# Tuning a minibinder against adenylyl-sulfate kinase

Our target is a bacterial adenylyl-sulfate kinase, an enzyme of sulfate assimilation. The site we are looking at combines helical surface, a strand and adjoining loops, with hydrophobic side chains lying beside charged ones.

Here is the target: MANLIWITGLSGSGKTTIGYEVFKHIKESQKDTVFLDGDTFRDILGNDLGHKLEDRLENARRIHRMCKFLISQDINVICATMSLYSEIHDLNRKMIENYFEIFIECSMDELIRRDQKGLYSQAINGERNDVVGINLVFDKPSDCDLIIENNTKEYLNVKVQNILNLIGETNETR

And here is our 81-residue starting binder: EDPSSPLRALVAKAVRYIDEAFRYDDDPDDPEALVRAFKEKFDREFFEEDDENGGFDDDEYELLQELIEMLAAMLRNFAEQ

Co-folded model of the target and the binder:
């Protein structure tokens, strides 16, 4: 049975880095595995959408649909996405049996310090008004399977191993 | 689920074809040519039937096309590094 590993967090939280490392480990032993990056998905399959809440929610629904399709074809999916919406997380949980939800938690102070691509400074300075966590609200996951604190970039291997252990332990008890 | 399902076999083949492309292309001078070759191979293998949508229902066909675009984007991003 294929696994959906949904790794979510705000922009700059490190979700893509952690997700890709998880993907590399799983791909080594399970060749029918893909990595989906939410930014790439939006560029290719969500480029008709704006940046309002409704558009972001629709993009998240499209990601869910692709993940469900791949899982139905017995392809493991590691999905690194900012889609922080309880509606979508509930839908994943309802519709996908082997669903693992991981939240990469990074404090707002640290995200501002990192200021990936100038995103947070631009929002604070009023140059942008579409930044999730500053200008736009999000749903902090309350029912996720694991929270990974990523306020430091150190210990990547430990963080990745914690995710791999979650998936291995759950599969063994099922 | 039937592990010999034609749809499942096709999806798995597409996913593993990307792996082969990543491993053997050490000269990515023309990422768009690489992406085009991938799409042409996949189109020939998946959609060479007389039937509209290659015999898949509308939802399956749409998702399969979306998957191909995502895989092509992954290949392009790799080739541009």
């Amino acid at each position: 049975m294929a696994n959906l590993i949904w790794i979510t967090g705000l922009s700059g939280s490190g979700k893509t880095t952690i997700g890709y490392e998880v993907f590399k480990h799983i791909k080594e032993s399970q060749k029918d595995t893909v990595f989906l990056d939410g930014d790439t998905f939006r560029d290719i399959l969500g480029n008709d959408l704006g940046h309002k809440l409704e558009d972001r929610l629709e993009n998240a629904r499209r990601i869910h649909r692709m993940c469900k399709f791949l899982i139905s074809q017995d392809i493991n999916v590691i999905c690194a996405t900012m889609s922080l919406y309880s509606e979508i997380h509930d839908l994943n949980r309802k519709m996908i049996e082997n669903y693992f939800e991981i939240f990469i938690e990074c404090s707002m102070d640290e995200l501002i310090r990192r200021d990936q691509k100038g995103l947070y400074s631009q929002a604070i300075n009023g140059e942008r008004n579409d930044v999730v966590g500053i200008n736009l609200v999000f749903d902090k996951p309350s029912d996720c399977d694991l929270i990974i604190e990523n306020n430091t970039k150190e210990y990547l291997n430990v963080k990745v191993q914690n995710i791999l252990n979650l998936i291995g332990e759950t599969n063994e008890t099922r | 689920e039937d592990p010999s399902s034609p749809l499942r076999a096709l999806v798995a083949k597409a996913v593993r074809y990307i792996d082969e492309a990543f491993r053997y292309d050490d000269d990515p001078d023309d990422p768009e040519a690489l992406v085009r070759a991938f799409k042409e191979k996949f189109d020939r293998e998946f959609f060479e039937e007389d039937d509209e949508n290659g015999g898949f229902d509308d939802d399956e066909y749409e998702l399969l096309q979306e998957l191909i675009e995502m895989l092509a984007a992954m290949l392009r991003n790799f080739a541009e590094q």

All the structures and outcomes we will see come from computational prediction, and real binding may behave differently.

The binder meets the target with two helices. Helix 1 sets L7, V11 and V15 against a patch made of the target's V34, F69, Q73 and I75, while binder R16 and D19 form salt bridges with target D32 and K27. Helix 3 lays L63, L67, M70 and A73 across the target's F41, I44, L45, M66, F69 and L70, and binder E66 pairs with target R65.

We compare each variant with the parent, meaning the best design so far. Mutations always refer to the binder, and a variant's mutations are carried forward only if it ranks higher.

## L64V/E66L

We begin on helix 3 with L64V/E66L, which ranks lower than the parent. Binder L64 only grazes target F69, but E66 rests against target L45 and forms the salt bridge with R65. Leucine cannot make that bridge, which may be the cost. The variant has no reliable predicted placement, though, so we cannot separate the two mutations.

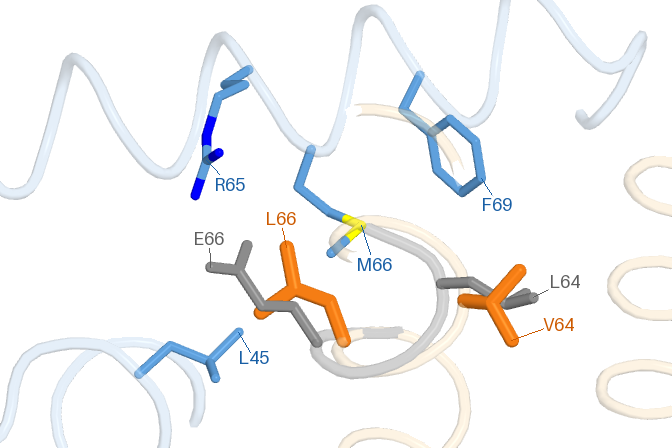
E66L and L64V overlaid on the parent's pose near target L45, R65, M66 and F69, with old side chains in gray, new ones in orange and target residues in blue. Each close-up shows one of several predicted models, with close polar atoms joined by dashes; the text counts only contacts that most of the models share.

## M70V

M70V, also on helix 3, ranks higher and becomes the parent. Valine keeps the methionine's contacts with target F41 and L45, while binder L64 takes over from L67 in touching target F69. A compact, less flexible hydrophobic side chain may simply settle more easily on this patch.

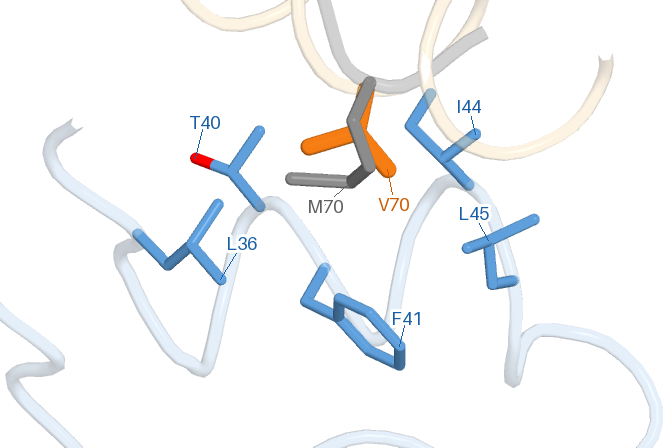
M70V beside target L36, T40, F41, I44 and L45.

## A12L/L63F/Q81R

With A12L/L63F/Q81R, the design ranks far lower, and its position on the target becomes uncertain. In the parent, A12 on helix 1 just brushes target D32, Q81 at the chain's end makes no lasting contact, and L63 lies against target F69. Since L63 is the most engaged, we might suspect the phenylalanine, but three things change at once.

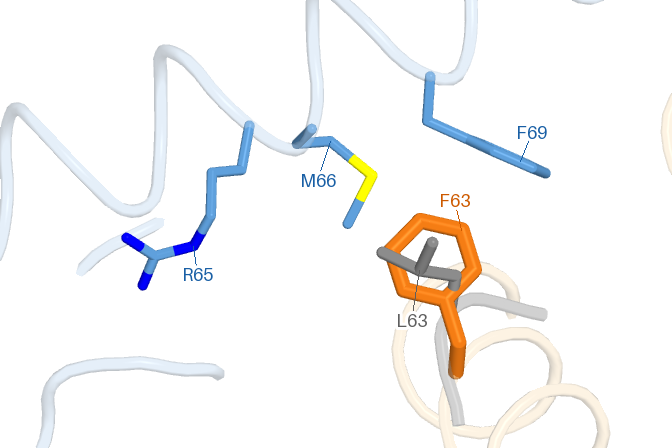
L63F with target R65, M66 and F69.

## L63Y

Now take L63Y alone. It ranks far lower, with no dependable binding arrangement. Here the loss does belong to position 63: on this parent, a large ring with a hydroxyl appears to be a poor substitute for leucine beside target F69.

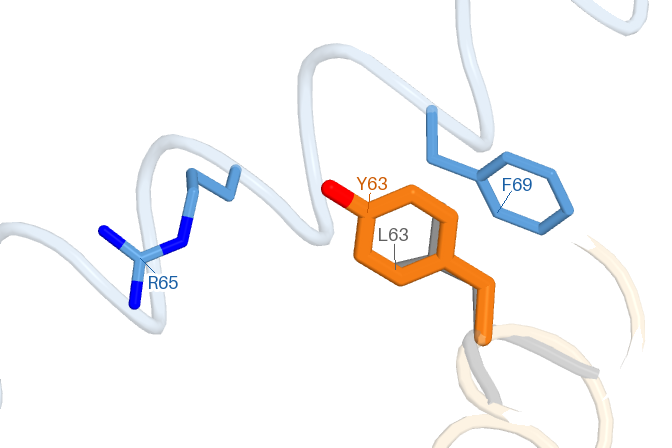
L63Y next to target R65 and F69.

## V15Q

Over on helix 1, V15Q ranks far below the parent. The valine nestles against target D32, V34 and I75, and with glutamine the prediction no longer settles on a complex. A longer, polar side chain is probably hard to accommodate against those two hydrophobic residues.

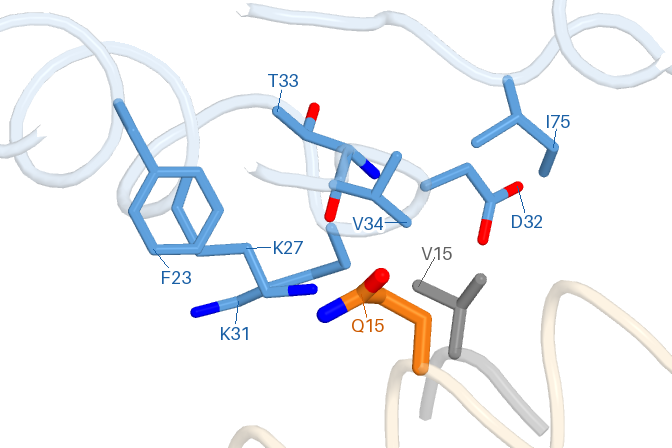
V15Q overlaid on the parent's pose, near target D32, V34 and I75.

## V11I/F78R

The pair V11I/F78R ranks higher, so we carry both forward. On helix 1, isoleucine keeps the valine's contacts with target F69, Q73 and I75, offering an extra carbon to that largely hydrophobic patch. On helix 3, F78 lies against target Y20 and F35, whereas arginine hydrogen-bonds to Y20. Either change could be responsible, and the gain comes even though binder V15 loses target V34 and binder L64 loses target F69.

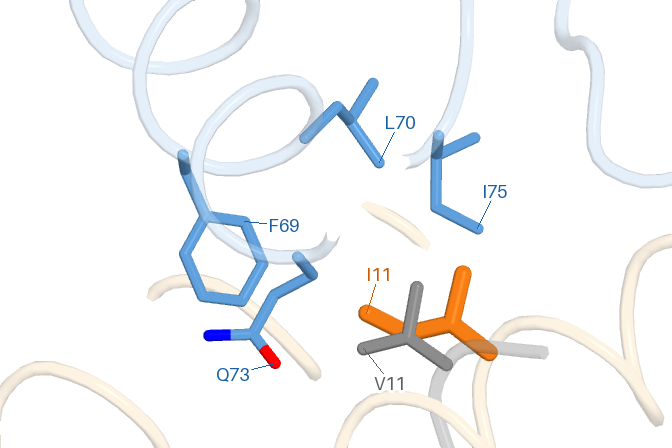
V11I among target F69, L70, Q73 and I75.

## L63Y on the V11I/F78R parent

We return to L63Y, and it ranks far lower on this parent too. The leucine here touches both R65 and F69 of the target, and tyrosine leaves the docking unresolved. Evidently the latest two mutations are not enough to make it acceptable.

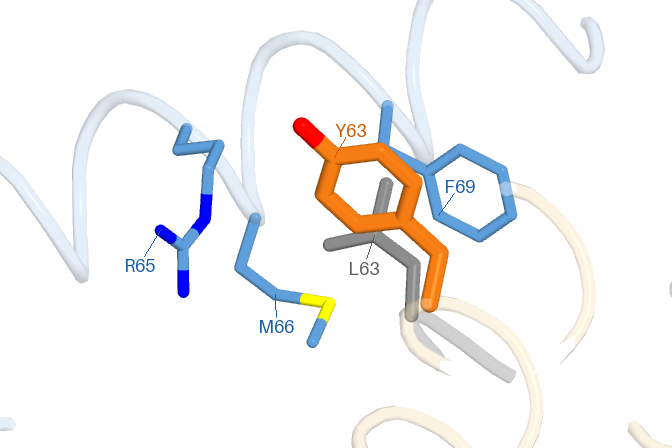
L63Y alongside target R65, M66 and F69.

## R8E/E66W

R8E/E66W drops the design far lower in rank, without a trustworthy pose to inspect. Binder R8, on helix 1, forms a salt bridge with target D32, hydrogen-bonds to the backbone of Q73 and touches D74. Glutamate would bring a negative charge to those two aspartates. Meanwhile, tryptophan at 66 gives up the bridge to target R65 and adds bulk near L45. Both are plausible causes.

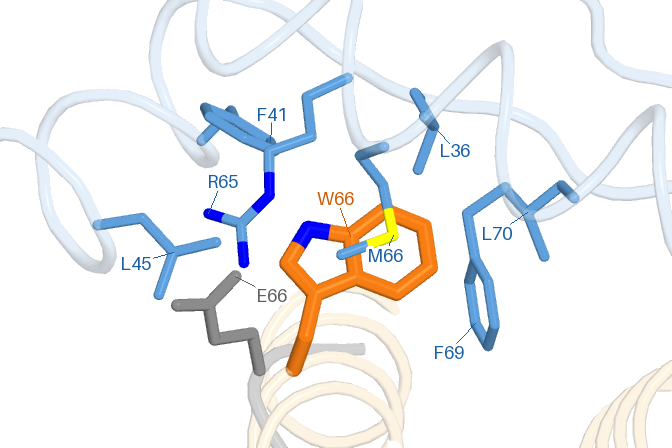
E66W overlaid on the parent's pose, near target F41, L45, R65 and M66.

## I11F/L67W

What about I11F/L67W? This variant ranks far lower, and the prediction cannot place it with assurance. Binder I11 sits against target F69, Q73 and I75, and binder L67 against target M66 and L70. Both lie in the heart of the interface, where the larger rings may hold the helices away from the surface.

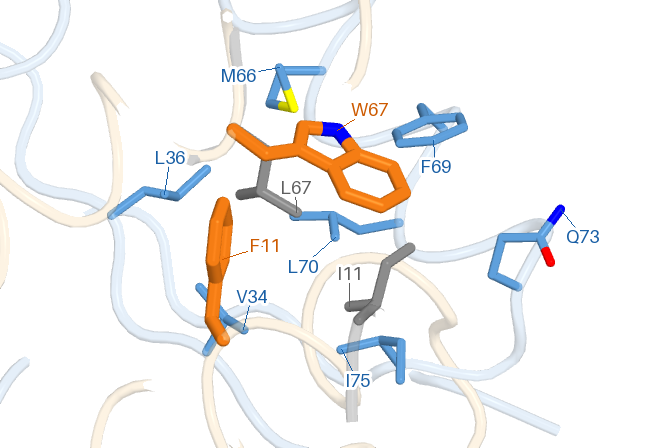
I11F and L67W overlaid on the parent's pose, near target M66, F69, L70 and I75.

## E60Y/L63E/V70W

Along helix 3, E60Y/L63E/V70W also ranks far lower and yields no convincing complex. Binder E60 is only at the fringe of target F69. L63E, however, replaces a hydrophobic contact to that ring with a charge, and V70W puts the largest side chain where valine meets target F41 and L45. Either could be disruptive.

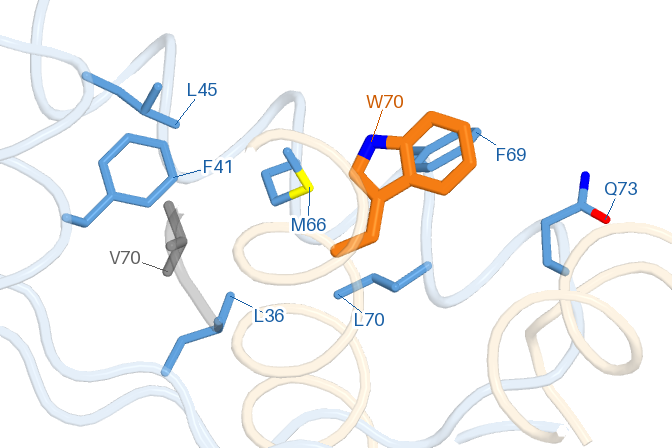
V70W overlaid on the parent's pose, near target L36, F41, L45 and M66.

## A12L/F46V/A73F

A12L/F46V/A73F ranks higher and gives us a new parent. Where alanine hardly reaches target D32, L12 contacts both D32 and I75. Binder F73 covers target T40 as well as I44, which the alanine already touches. Position 46, on helix 2, stays out of the interface.

Elsewhere, binder R8 gains a hydrogen bond to the backbone of target D74, and binder L63 reaches target M66. The added hydrophobic coverage may explain the gain. Notice that binder E66 loses its salt bridge to target R65, so that bridge seems dispensable here.

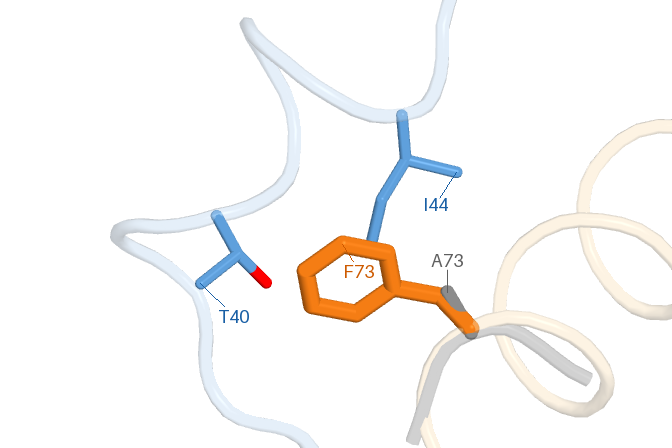
A73F beside target T40 and I44.

## M74Q/N77E

Further along helix 3, M74Q/N77E ranks higher, and both mutations stay. Methionine only skims target F35, but glutamine hydrogen-bonds to the backbone of F35 and D37, a natural match for an amide beside a strand. Binder N77 has no regular partner, and glutamate there sits near the similarly negative target D37. That makes Q74 the likelier contributor, although neither mutation is tested alone.

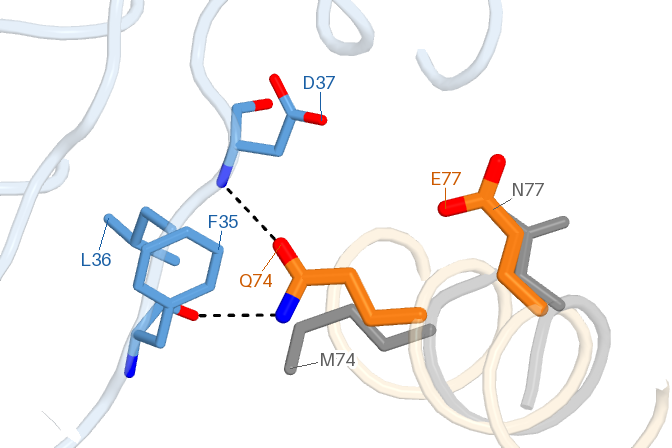
M74Q and N77E along target F35, L36 and D37.

## L7A/L63Y

With L7A/L63Y, the design ranks about level with the parent, which we keep. Alanine at 7, on helix 1, loses most of the leucine's contact with target F69 and Q73. Y63 touches target R65 and F69, though not M66.

So the tyrosine that is so costly on earlier parents is tolerated here. Perhaps the smaller residue at 7 makes room around target F69, or perhaps the mutations acquired since then steady the interface. This variant cannot tell us which.

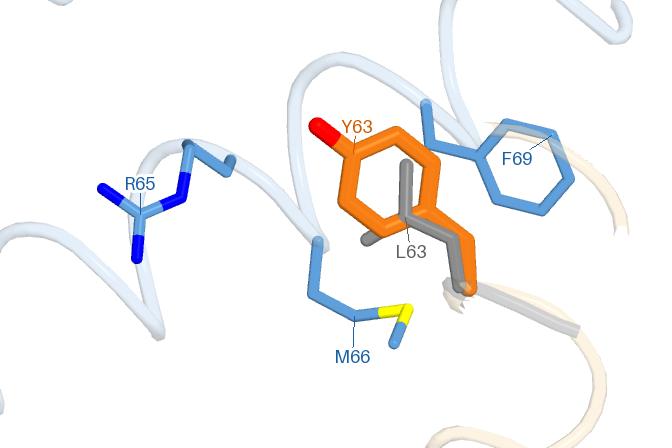
L63Y against target R65, M66 and F69.

## F73A

The reversion F73A leaves the rank essentially unchanged, and the parent keeps its phenylalanine. Alanine still touches target I44 but loses T40, which binder Q74 and E77 now contact instead. The ring is therefore not needed in this background. That makes L12 a tempting explanation for the earlier triple mutant's gain, though it remains unproven.

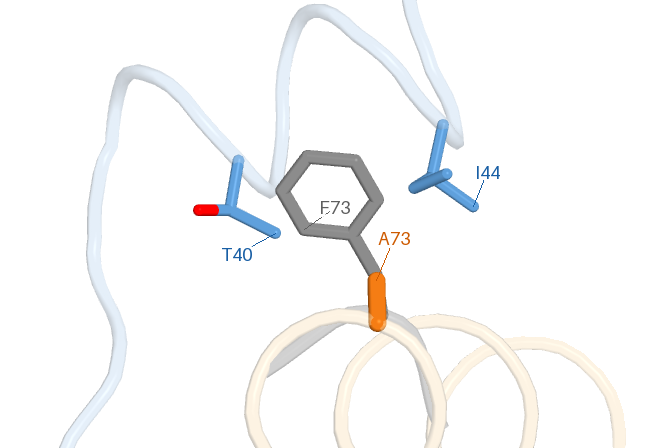
F73A next to target T40 and I44.

## L63F/L64F/V70S

For L63F/L64F/V70S, the rank is far lower, and the binder moves on the target. Binder F63 keeps target M66 and F69 but loses R65, and F64 makes no persistent contact. Serine at 70 gives up valine's hold on target F41 and I44, only grazing the strand from F35 to D37. On helix 1, R8 loses hydrogen bonds to target Q73 and D74. Losing a hydrophobic anchor at 70 could explain the movement, but so could the added rings.

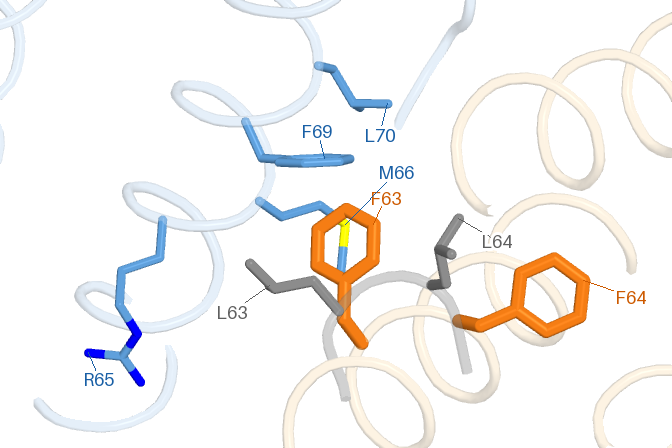
L63F and L64F near target R65, M66, F69 and L70.

## E69K

A single charge reversal on helix 3, E69K, ranks far lower. The glutamate lightly touches target I44 and L45, and lysine actually makes firmer contact with I44. Yet over on helix 1, R8 loses hydrogen bonds to target Q73 and D74, and I11 loses target L70. The local contacts do not explain this; the altered charge may affect how the whole binder sits.

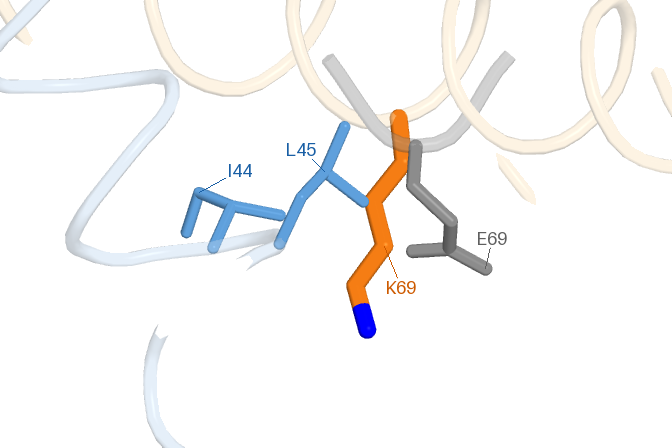
E69K beside target I44 and L45.

## L7H/E60G/L63V

L7H/E60G/L63V comes out far lower in rank. Histidine at 7 keeps target F69 but loses Q73, valine at 63 keeps target M66 and F69 but loses R65, and position 60 remains peripheral. These modest changes hardly account for so large a drop. Glycine may destabilize helix 3, and valine also favors helices less than leucine does.

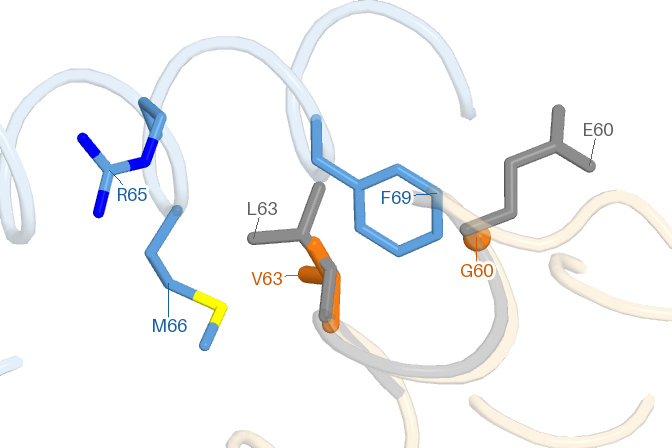
L63V and E60G near target R65, M66 and F69.

## D19N

On helix 1, D19N ranks lower. Asparagine is nearly the same size as aspartate but is neutral, and the salt bridge with target K27 gives way to a hydrogen bond with the backbone of target T33. Binder R8 also loses hydrogen bonds to target Q73 and D74. We can infer that the charge pair helps hold this helix in place.

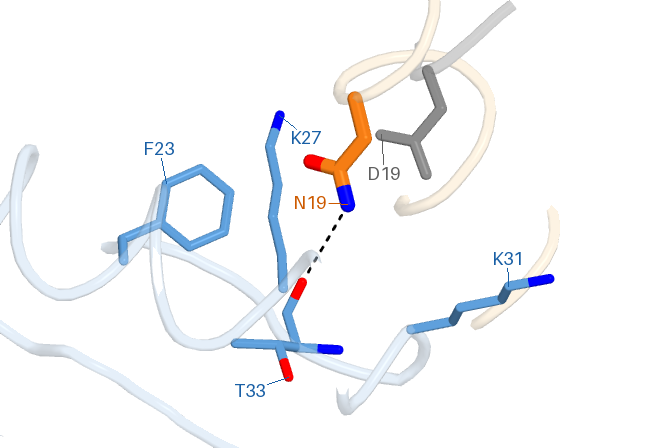
D19N with target F23, K27, K31 and T33.

## What this target wants from a binder

The best design overall is the one that emerges from M74Q/N77E. It carries V11I, A12L, F46V, M70V, A73F, M74Q, N77E and F78R, ranks far higher than the start, and has a confidently predicted interface.

Here is its sequence: EDPSSPLRALILKAVRYIDEAFRYDDDPDDPEALVRAFKEKFDREVFEEDDENGGFDDDEYELLQELIEVLAFQLRERAEQ

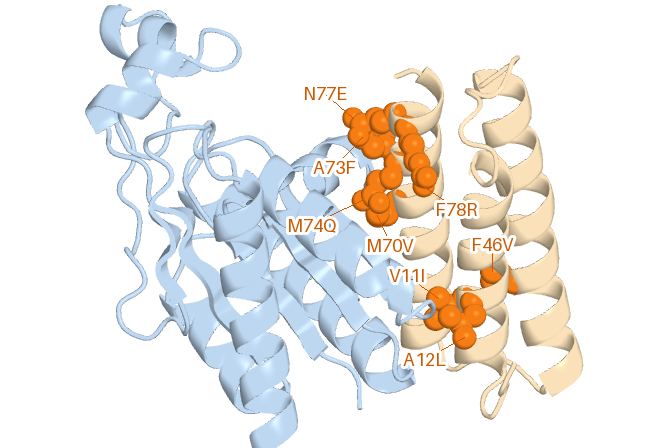
The final complex, with the target in pale blue, the binder in pale orange and side chains that differ from the start as orange spheres.

The predictions favor a core of aliphatic side chains. Binder I11, L63 and L67 cover the target's M66, F69, L70 and I75, with L12 extending the patch, while a compact valine at 70 meets target F41 and I44. Position 15 does much better with valine than with glutamine.

Around that core, they favor well-matched polar groups: binder R8 by target D32 and the backbone of Q73 and D74, an acid at 19 facing target K27, and probably glutamine at 74 along the target's strand. Position 73 accepts either alanine or phenylalanine.

As for what to avoid, the predictions disfavor lysine at binder position 69 and the loss of charge at 19. Variants with large rings at 11, 67 or 70 also fare badly, though always in company with other mutations. At 63, leucine is the safest choice, since tyrosine is tolerated only in one particular combination.